# Reading a minibinder interface, side chain by side chain

The surface this binder covers runs along a helix bearing both greasy and positively charged side chains, then spreads onto a strand, nearby loops and the C-terminal tail. It belongs to our target, the UPF0102 protein J0B03_01075 from Clostridia. The 70-residue minibinder meets it with two helices. All structures and binding effects here are computed, not measured.

Target sequence: MDRIKIGKAGEEEACGYLKNKGYTIVAQNFRCRHGEVDIVATQGEDLVFIEVKTRNNRNFGRPCEAVGWKKQRHIQKTAMFYLTKYGSVEMNVRFDVVEVEKEGIHHIENAFPYQMF

Starting binder: GALQRAIDALQERSLKATLEEMMEVRRRYSGLLSRGEMEAAFSRVMDRYKRRFRREVRRLRRIFRRLGIN

Backbone model:
């Protein structure tokens, strides 16, 4: 099973999890020149940008690691682009990580801040 | 401390100003620029505000140090 198919399966599982927690999914795989975000969702007044991490079938590593600084900056830039098209300066922005493992899902809310990149 | 609170406030203002200018660029030029040109214009706005933010943080650190405030 290639990495694209594994990533899509984990992403769909994350979407299901989020919907069950009362999130509304508004976009998936949003891309711009500077990066991409796996899931964009709303929860109440929050606009939530979500990175999905999954275990690589070829490695023992866990997808529980925090998003690295470079990836955080790419996601923050991508979120700014999304807001420019679809949002407003008044929206509350949050960055989450959803880790999808065989044992279940671990959802990290506010995994990193919305700040100057 | 007081310095960190000042930096946090500057951070919030800088993000808002960046987004506002990007939205203005989009409103003004969306029918005139290609997607790539628009994204390049957005990148230039973000880079300018990033540099401005960094300069302002350095200025705040100097002021607070001079005044003996943490």
């Amino acid at each position: 099973m290639d990495r694209i198919k594994i990533g899509k399966a984990g992403e769909e599982e994350a979407c299901g999890y989020l919907k069950n927690k009362g999130y509304t999914i508004v976009a998936q795989n949003f891309r711009c020149r500077h990066g991409e975000v796996d899931i964009v969702a709303t929860q109440g007044e929050d606009l939530v940008f979500i990175e999905v991490k999954t275990r690589n079938n070829r490695n023992f590593g866990r997808p529980c690691e925090a998003v690295g600084w470079k990836k955080q900056r790419h996601i923050q830039k991508t979120a700014m682009f999304y807001l420019t098209k679809y949002g407003s300066v008044e929206m509350n922005v949050r960055f989450d990580v959803v880790e999808v493992e065989k044992e279940g899902i671990h959802h990290i809310e506010n995994a990193f801040p919305y700040q100057m990149f | 401390g007081a310095l960190q609170r000042a930096i946090d406030a500057l951070q919030e203002r800088s993000l808002k100003a960046t987004l506002e200018e990007m939205m203005e660029v989009r409103r003004r030029y969306s029918g005139l620029l290609s997607r790539g040109e628009m994204e390049a214009a957005f990148s230039r706005v973000m880079d300018r505000y990033k540099r401005r933010f960094r300069r302002e943080v350095r200025r705040l650190r100097r002021i607070f140090r001079r005044l003996g405030i943490n």

Every substitution is in the binder, and each mutant is compared with the baseline, the best design so far.

## Along the target's helix and its flanking loops

What does Lys16→Asp do, where the helix 1 lysine rests against target Val89?

Result: It is predicted to be very harmful. No reliable binding arrangement emerges, perhaps because nearby target Glu90 repels the new negative charge.

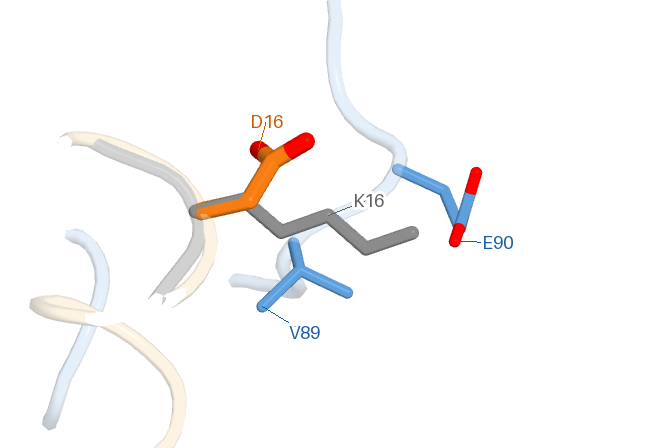
Lys16→Asp overlaid on the baseline pose near target Val89 and Glu90, with the old side chain gray, the new one orange and target residues blue. In every panel, a dashed line is a polar contact in that particular model; the text counts only contacts that most of the models share.

On helix 2, Phe42 touches target Phe81 and Thr84, while Met46 touches target Met80 and Phe81. How do Phe42→Leu and Met46→Glu fare?

Result: A weaker binder is expected. Glu46 forms a salt bridge with target Lys77 but leaves Phe81, and Leu42 loses target Thr84. The charge pair may not repay the lost packing.

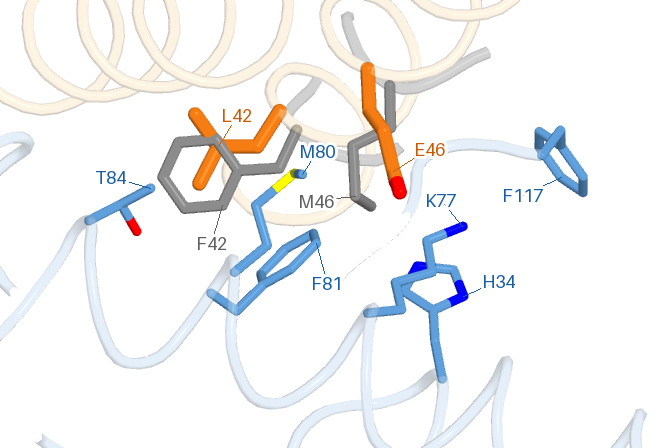
Phe42→Leu and Met46→Glu with target Lys77, Met80, Phe81 and Thr84.

What about Met46→Phe at that same spot, with Lys50→Glu replacing a lysine that touches target Phe117?

Result: This mutant is expected to be a much stronger binder and becomes the baseline. Phe46 lies against target Arg73, Lys77 and Met80, and binder Glu50 and Asp47 both form salt bridges with Arg73. Swapping a positive charge for a negative one plausibly suits this basic patch, though neither substitution is tested alone.

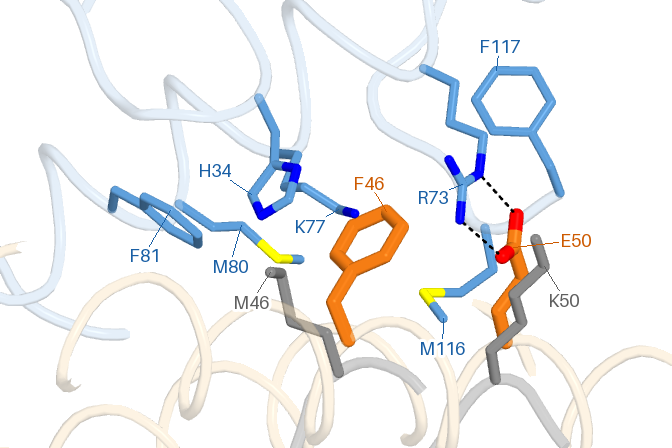
Met46→Phe and Lys50→Glu with target Arg73, Lys77, Met80 and Phe117.

Binder Glu39 touches target Cys32, Arg33 and Phe81 and hydrogen-bonds to the Arg33 backbone. Binder Ser43 hydrogen-bonds to target His34 and Lys77. What follows from Glu39→Val and Ser43→Thr?

Result: The pair is predicted to be very harmful, and the binder cannot be placed with confidence. Valine cannot make glutamate's hydrogen bond, and two beta-branched residues may also destabilize the helix.

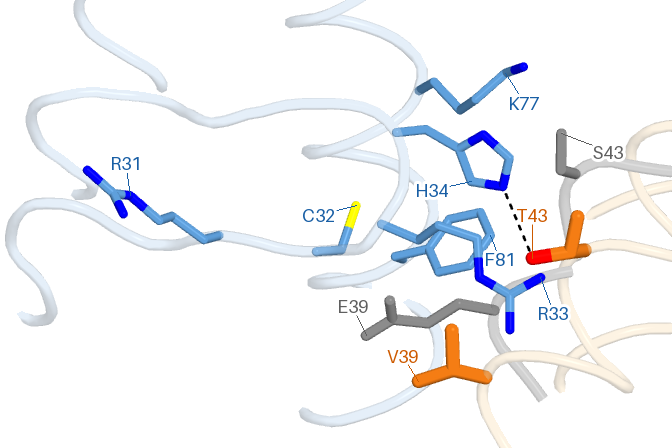
Glu39→Val and Ser43→Thr near target Arg33, His34 and Lys77.

Binder Thr18 sits against target Met80. What happens with Thr18→Glu?

Result: The mutant is expected to be a weaker binder. Glu18 keeps that contact and pairs with target Arg73, but the binder shifts and its Gln11 lets go of target Gln115 and Met116. That loss may outweigh the new salt bridge.

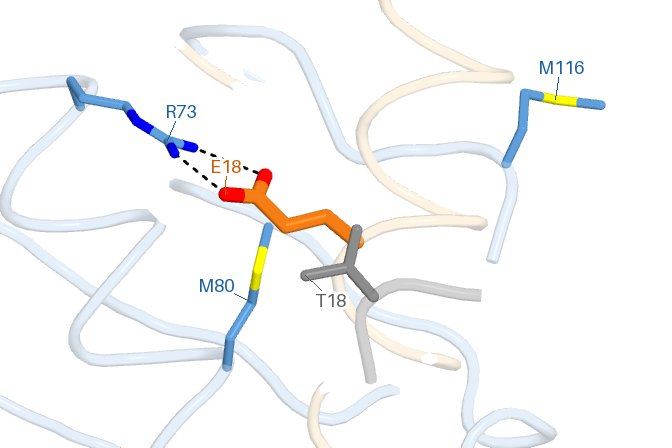
Thr18→Glu with target Arg73, Met80 and Met116.

How does Asp47→Thr play out, given that the aspartate forms salt bridges with target Arg73 and Lys77?

Result: This single substitution is predicted to be very harmful. Threonine finds no lasting partner, suggesting that the basic patch needs an acid here.

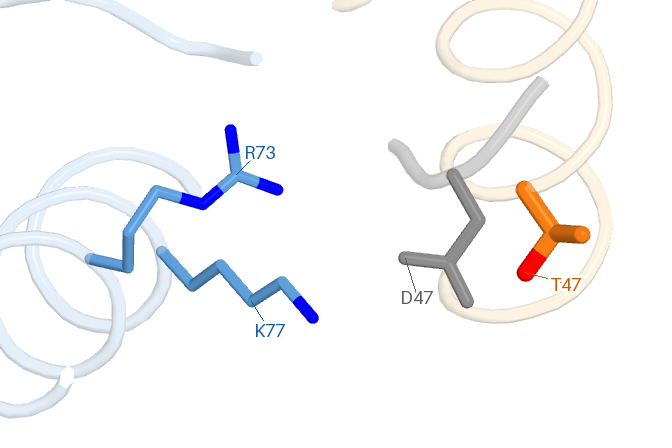
Asp47→Thr opposite target Arg73 and Lys77.

## The hydrophobic center and its polar rim

Binder Leu15 touches target Tyr114, Gln115 and Met116, and binder Leu19 touches target Leu83, Thr84 and Val89. What do Leu15→Phe and Leu19→Phe bring?

Result: Expect a much weaker binder, with no dependable model of the complex. The two rings may be too bulky for spaces that fit leucine.

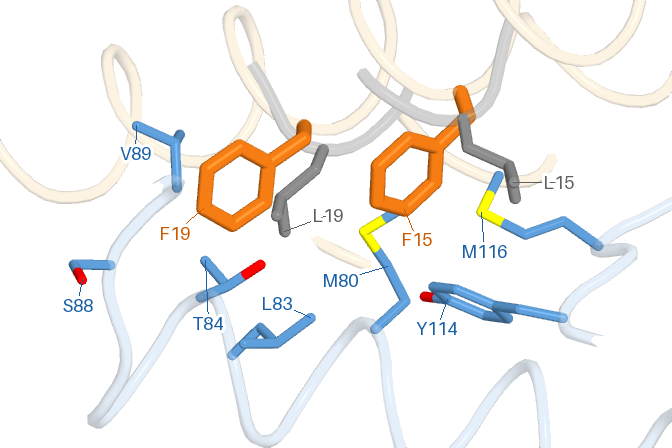
Leu15→Phe and Leu19→Phe near target Leu83, Val89, Tyr114 and Met116.

Binder Gln11 touches target Gln115 and Met116, hydrogen-bonding to the latter's backbone, while binder Ser43 bonds to target His34 and Lys77. What about Gln11→Asn with Ser43→Asp?

Result: The pair is predicted to be harmless but no better, so the baseline stays. Asn11 keeps the backbone bond. Asp43 keeps the bond to target His34 and forms salt bridges with Arg33 and Lys77, whose value may be offset by the cost of shedding water.

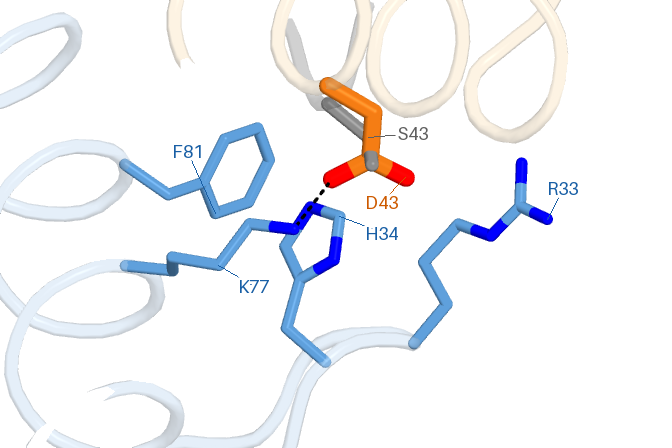
Ser43→Asp with target Arg33, His34 and Lys77.

Binder Phe46 lies on target Arg73, Lys77 and Met80, beside the salt bridges of binder Asp47. How do Phe46→Tyr and Asp47→Gln compare?

Result: Together they are predicted to be very harmful. Tyr46 gains a hydrogen bond to the backbone of target Met116, but Gln47 holds no stable contact. Losing the acid is a likely cause, as with threonine, although tyrosine may contribute.

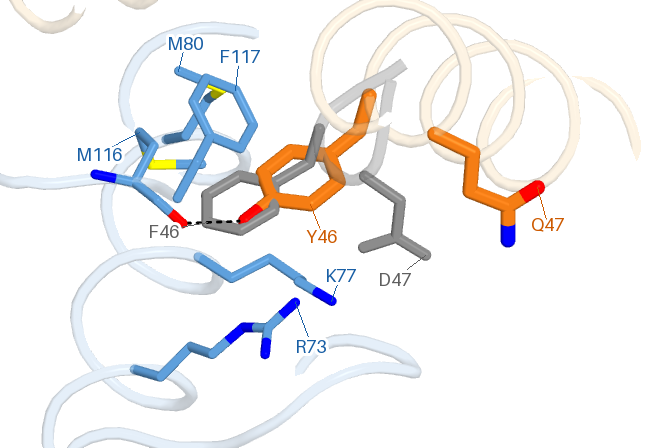
Phe46→Tyr and Asp47→Gln with target Arg73, Lys77 and Met116.

What does Leu19→Asp do, where leucine nestles among target Leu83, Thr84 and Val89?

Result: A far weaker binder is expected, and its placement is uncertain. Burying a charge against this largely nonpolar surface is probably costly.

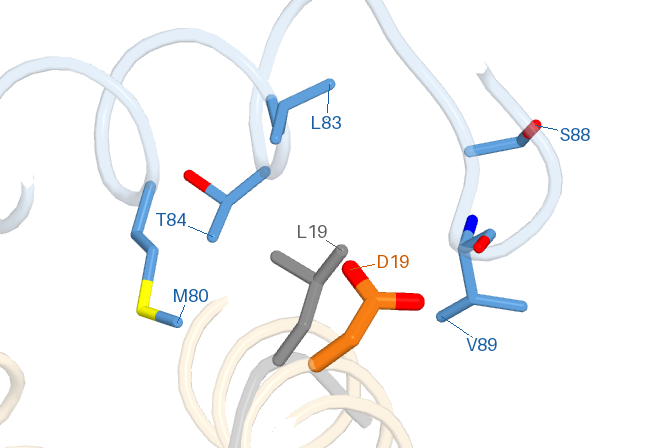
Leu19→Asp overlaid on the baseline pose near target Leu83, Thr84 and Val89.

## The target's tail and strand edge

Binder Tyr49 only grazes target Met116, while binder Phe53 rests on it. What comes of Tyr49→Thr and Phe53→Ile?

Result: The combination is predicted to be very harmful. Both new residues touch target Met116, and Ile53 also reaches target Phe117, though binder Gln11 loses some packing. The contacts do not readily explain so large a drop.

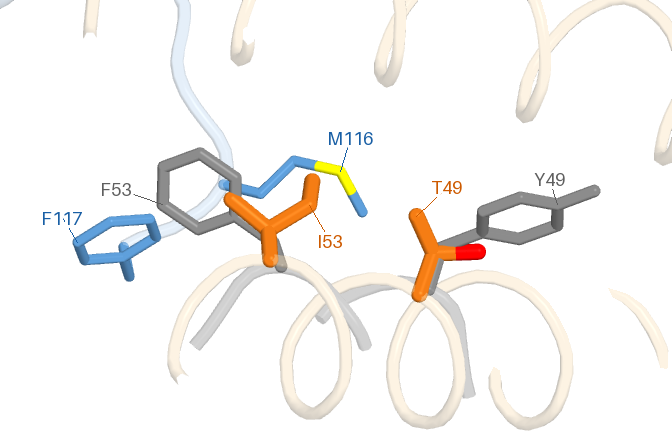
Tyr49→Thr and Phe53→Ile with target Met116 and Phe117.

How does Glu39→Phe fare, replacing the glutamate bonded to the backbone of target Arg33?

Result: The mutant is expected to be a much weaker binder. The ring touches target Cys32, Phe81 and Lys85 but leaves Arg33. Nonpolar packing seems a poor replacement for glutamate's polar contact.

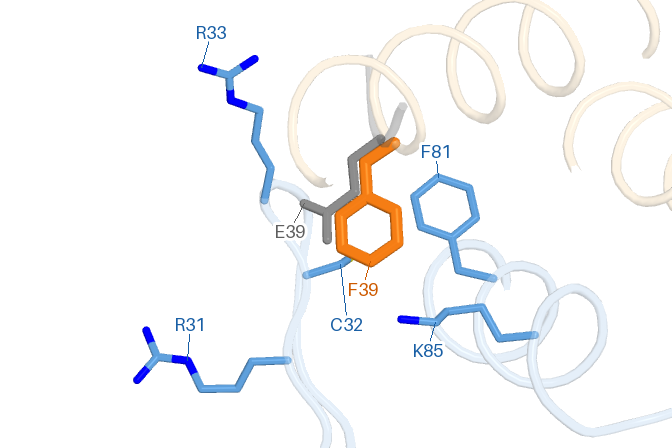
Glu39→Phe with target Cys32, Arg33, Phe81 and Lys85.

What if Glu39→Arg replaces that glutamate while Asp47→Glu lengthens the acid paired with target Arg73 and Lys77?

Result: This is predicted to be very harmful. The binder sits differently, and neither new residue keeps hold of the target. Repulsion between binder Arg39 and target Arg33 is plausible, but the longer acid could also fit poorly.

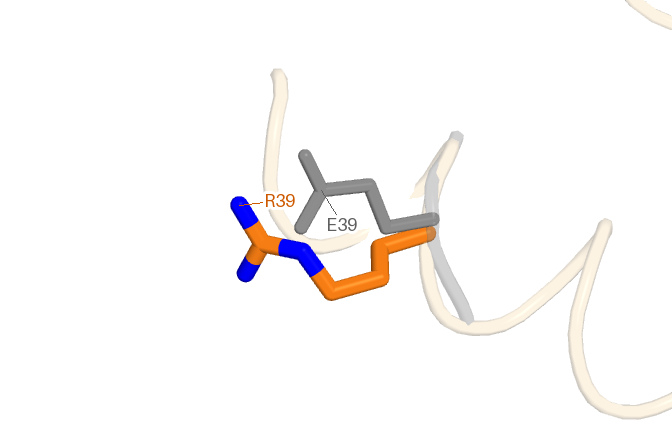
Glu39→Arg, with the baseline binder overlaid on the mutant's pose and no target residue near enough to draw.

Binder Arg26 touches target Thr84 and Lys85 and bonds to the Thr84 backbone. What happens when Arg26→Glu accompanies Glu39→Lys, beside target Arg33?

Result: A much weaker binder is expected. Glu26 gains a salt bridge with target Lys85 and Lys39 retains its neighbors, but both backbone hydrogen bonds disappear. Those losses, or a positive charge beside target Arg33, may be responsible.

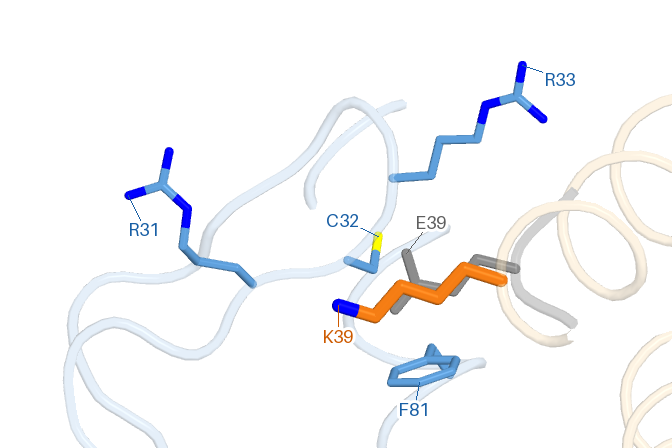
Glu39→Lys with target Arg31, Cys32, Arg33 and Phe81.

## Packing against the middle and end of the target's helix

Binder Leu15 contacts target Tyr114, Gln115 and Met116, and binder Phe46 contacts target Arg73, Lys77 and Met80. What do Leu15→Phe and Phe46→His change?

Result: The pair is predicted to be harmful. Phe15 trades target Gln115 and Met116 for Met80 and Leu83, while His46 keeps only target Lys77. Lost packing at either position could account for this.

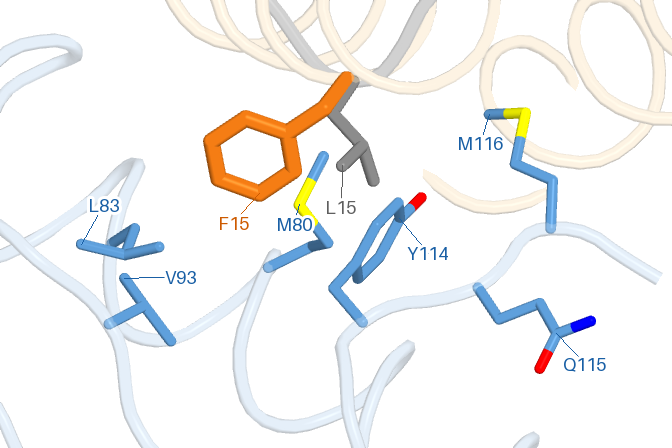
Leu15→Phe with target Met80, Leu83, Tyr114 and Met116.

What about Phe42→Met, where the ring meets target Phe81 and Thr84?

Result: The substitution is predicted to be helpful and joins the baseline. Methionine keeps both partners, unlike the earlier leucine, and binder Arg26 gains a hydrogen bond to target Thr84. A long, flexible chain may fit more comfortably here.

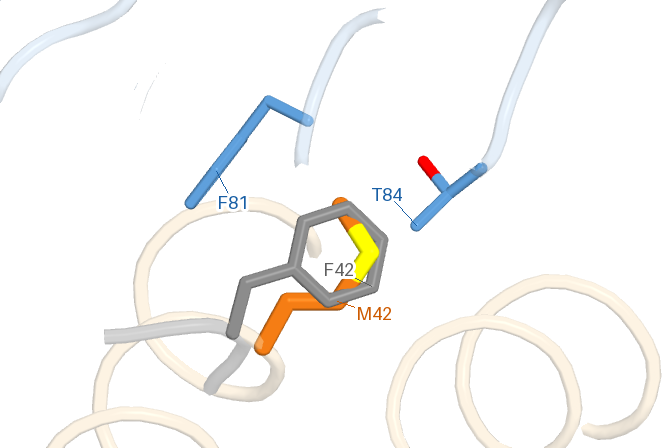
Phe42→Met with target Phe81 and Thr84.

Binder Phe46 now touches target Lys77 and Met80, and binder Gln11 still holds target Gln115 and Met116. How do Gln11→Asn and Phe46→Met fare?

Result: They are predicted to be harmless, without a gain, and are not kept. Asn11 preserves the backbone bond, and Met46 adds target Phe81. Methionine's adequacy hints that Glu50 mattered more in the earlier pairing with Phe46.

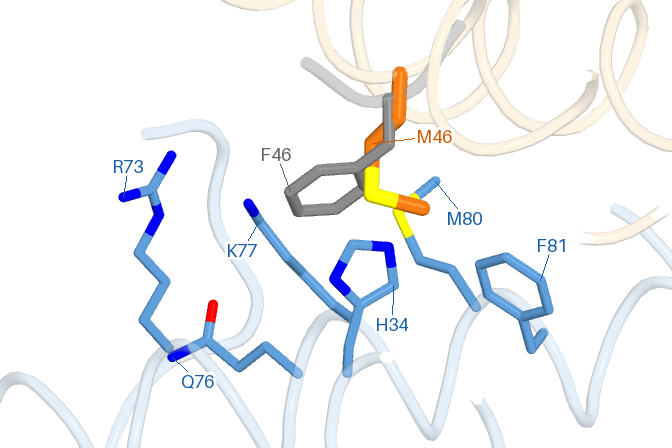
Phe46→Met with target Lys77, Met80 and Phe81.

Binder Ser14 brushes target Met116, and binder Met23 covers target Thr84, Ser88 and Val89. What follows from Ser14→Phe and Met23→Gln?

Result: This mutant is expected to be a far weaker binder. Phe14 finds no consistent partner, and Gln23 bonds to the backbone of target Gly87 but leaves Ser88 and Val89. Either the unused ring or the lost packing could be to blame.

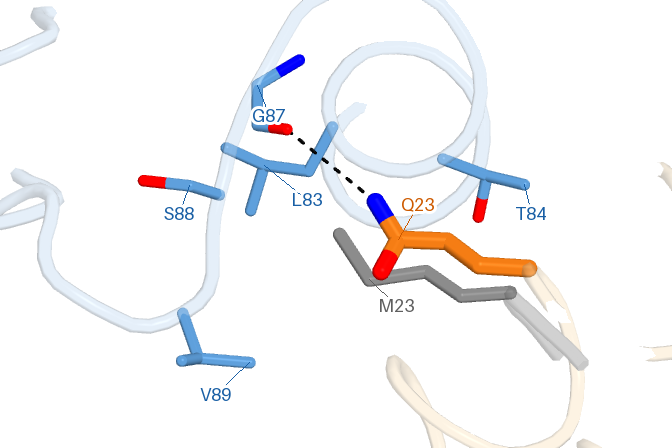
Met23→Gln with target Thr84, Gly87, Ser88 and Val89.

## The whole interface

The best design carries Phe42→Met, Met46→Phe and Lys50→Glu, and is expected to be a much stronger binder than the start, with a confidently modelled interface.

Final binder: GALQRAIDALQERSLKATLEEMMEVRRRYSGLLSRGEMEAAMSRVFDRYERRFRREVRRLRRIFRRLGIN

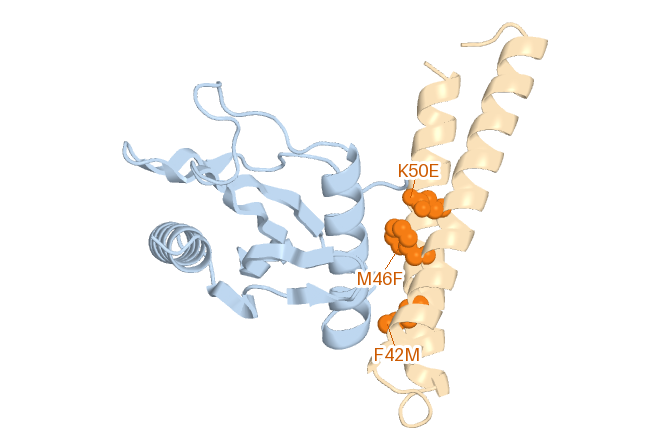
The final complex, with the target pale blue, the binder pale orange and side chains that differ from the start as orange spheres.

The predictions favor a nonpolar center: binder Leu15, Leu19, Met22 and Met23 over the target's helix, adjoining loop and tail, with methionine at 42 and phenylalanine or methionine at 46. They also favor keeping the aromatic pair Tyr49 and Phe53 near target Met116.

Around that center, they favor binder Asp47 and Glu50 facing the target's Arg73 and Lys77 patch, and binder Glu39 at the backbone of target Arg33. Binder positions 11 and 43 accept polar replacements that preserve hydrogen bonding. The predictions argue against acids at binder positions 16, 18 and 19, against replacing Glu39 or Asp47, and against giving up established packing for one more salt bridge.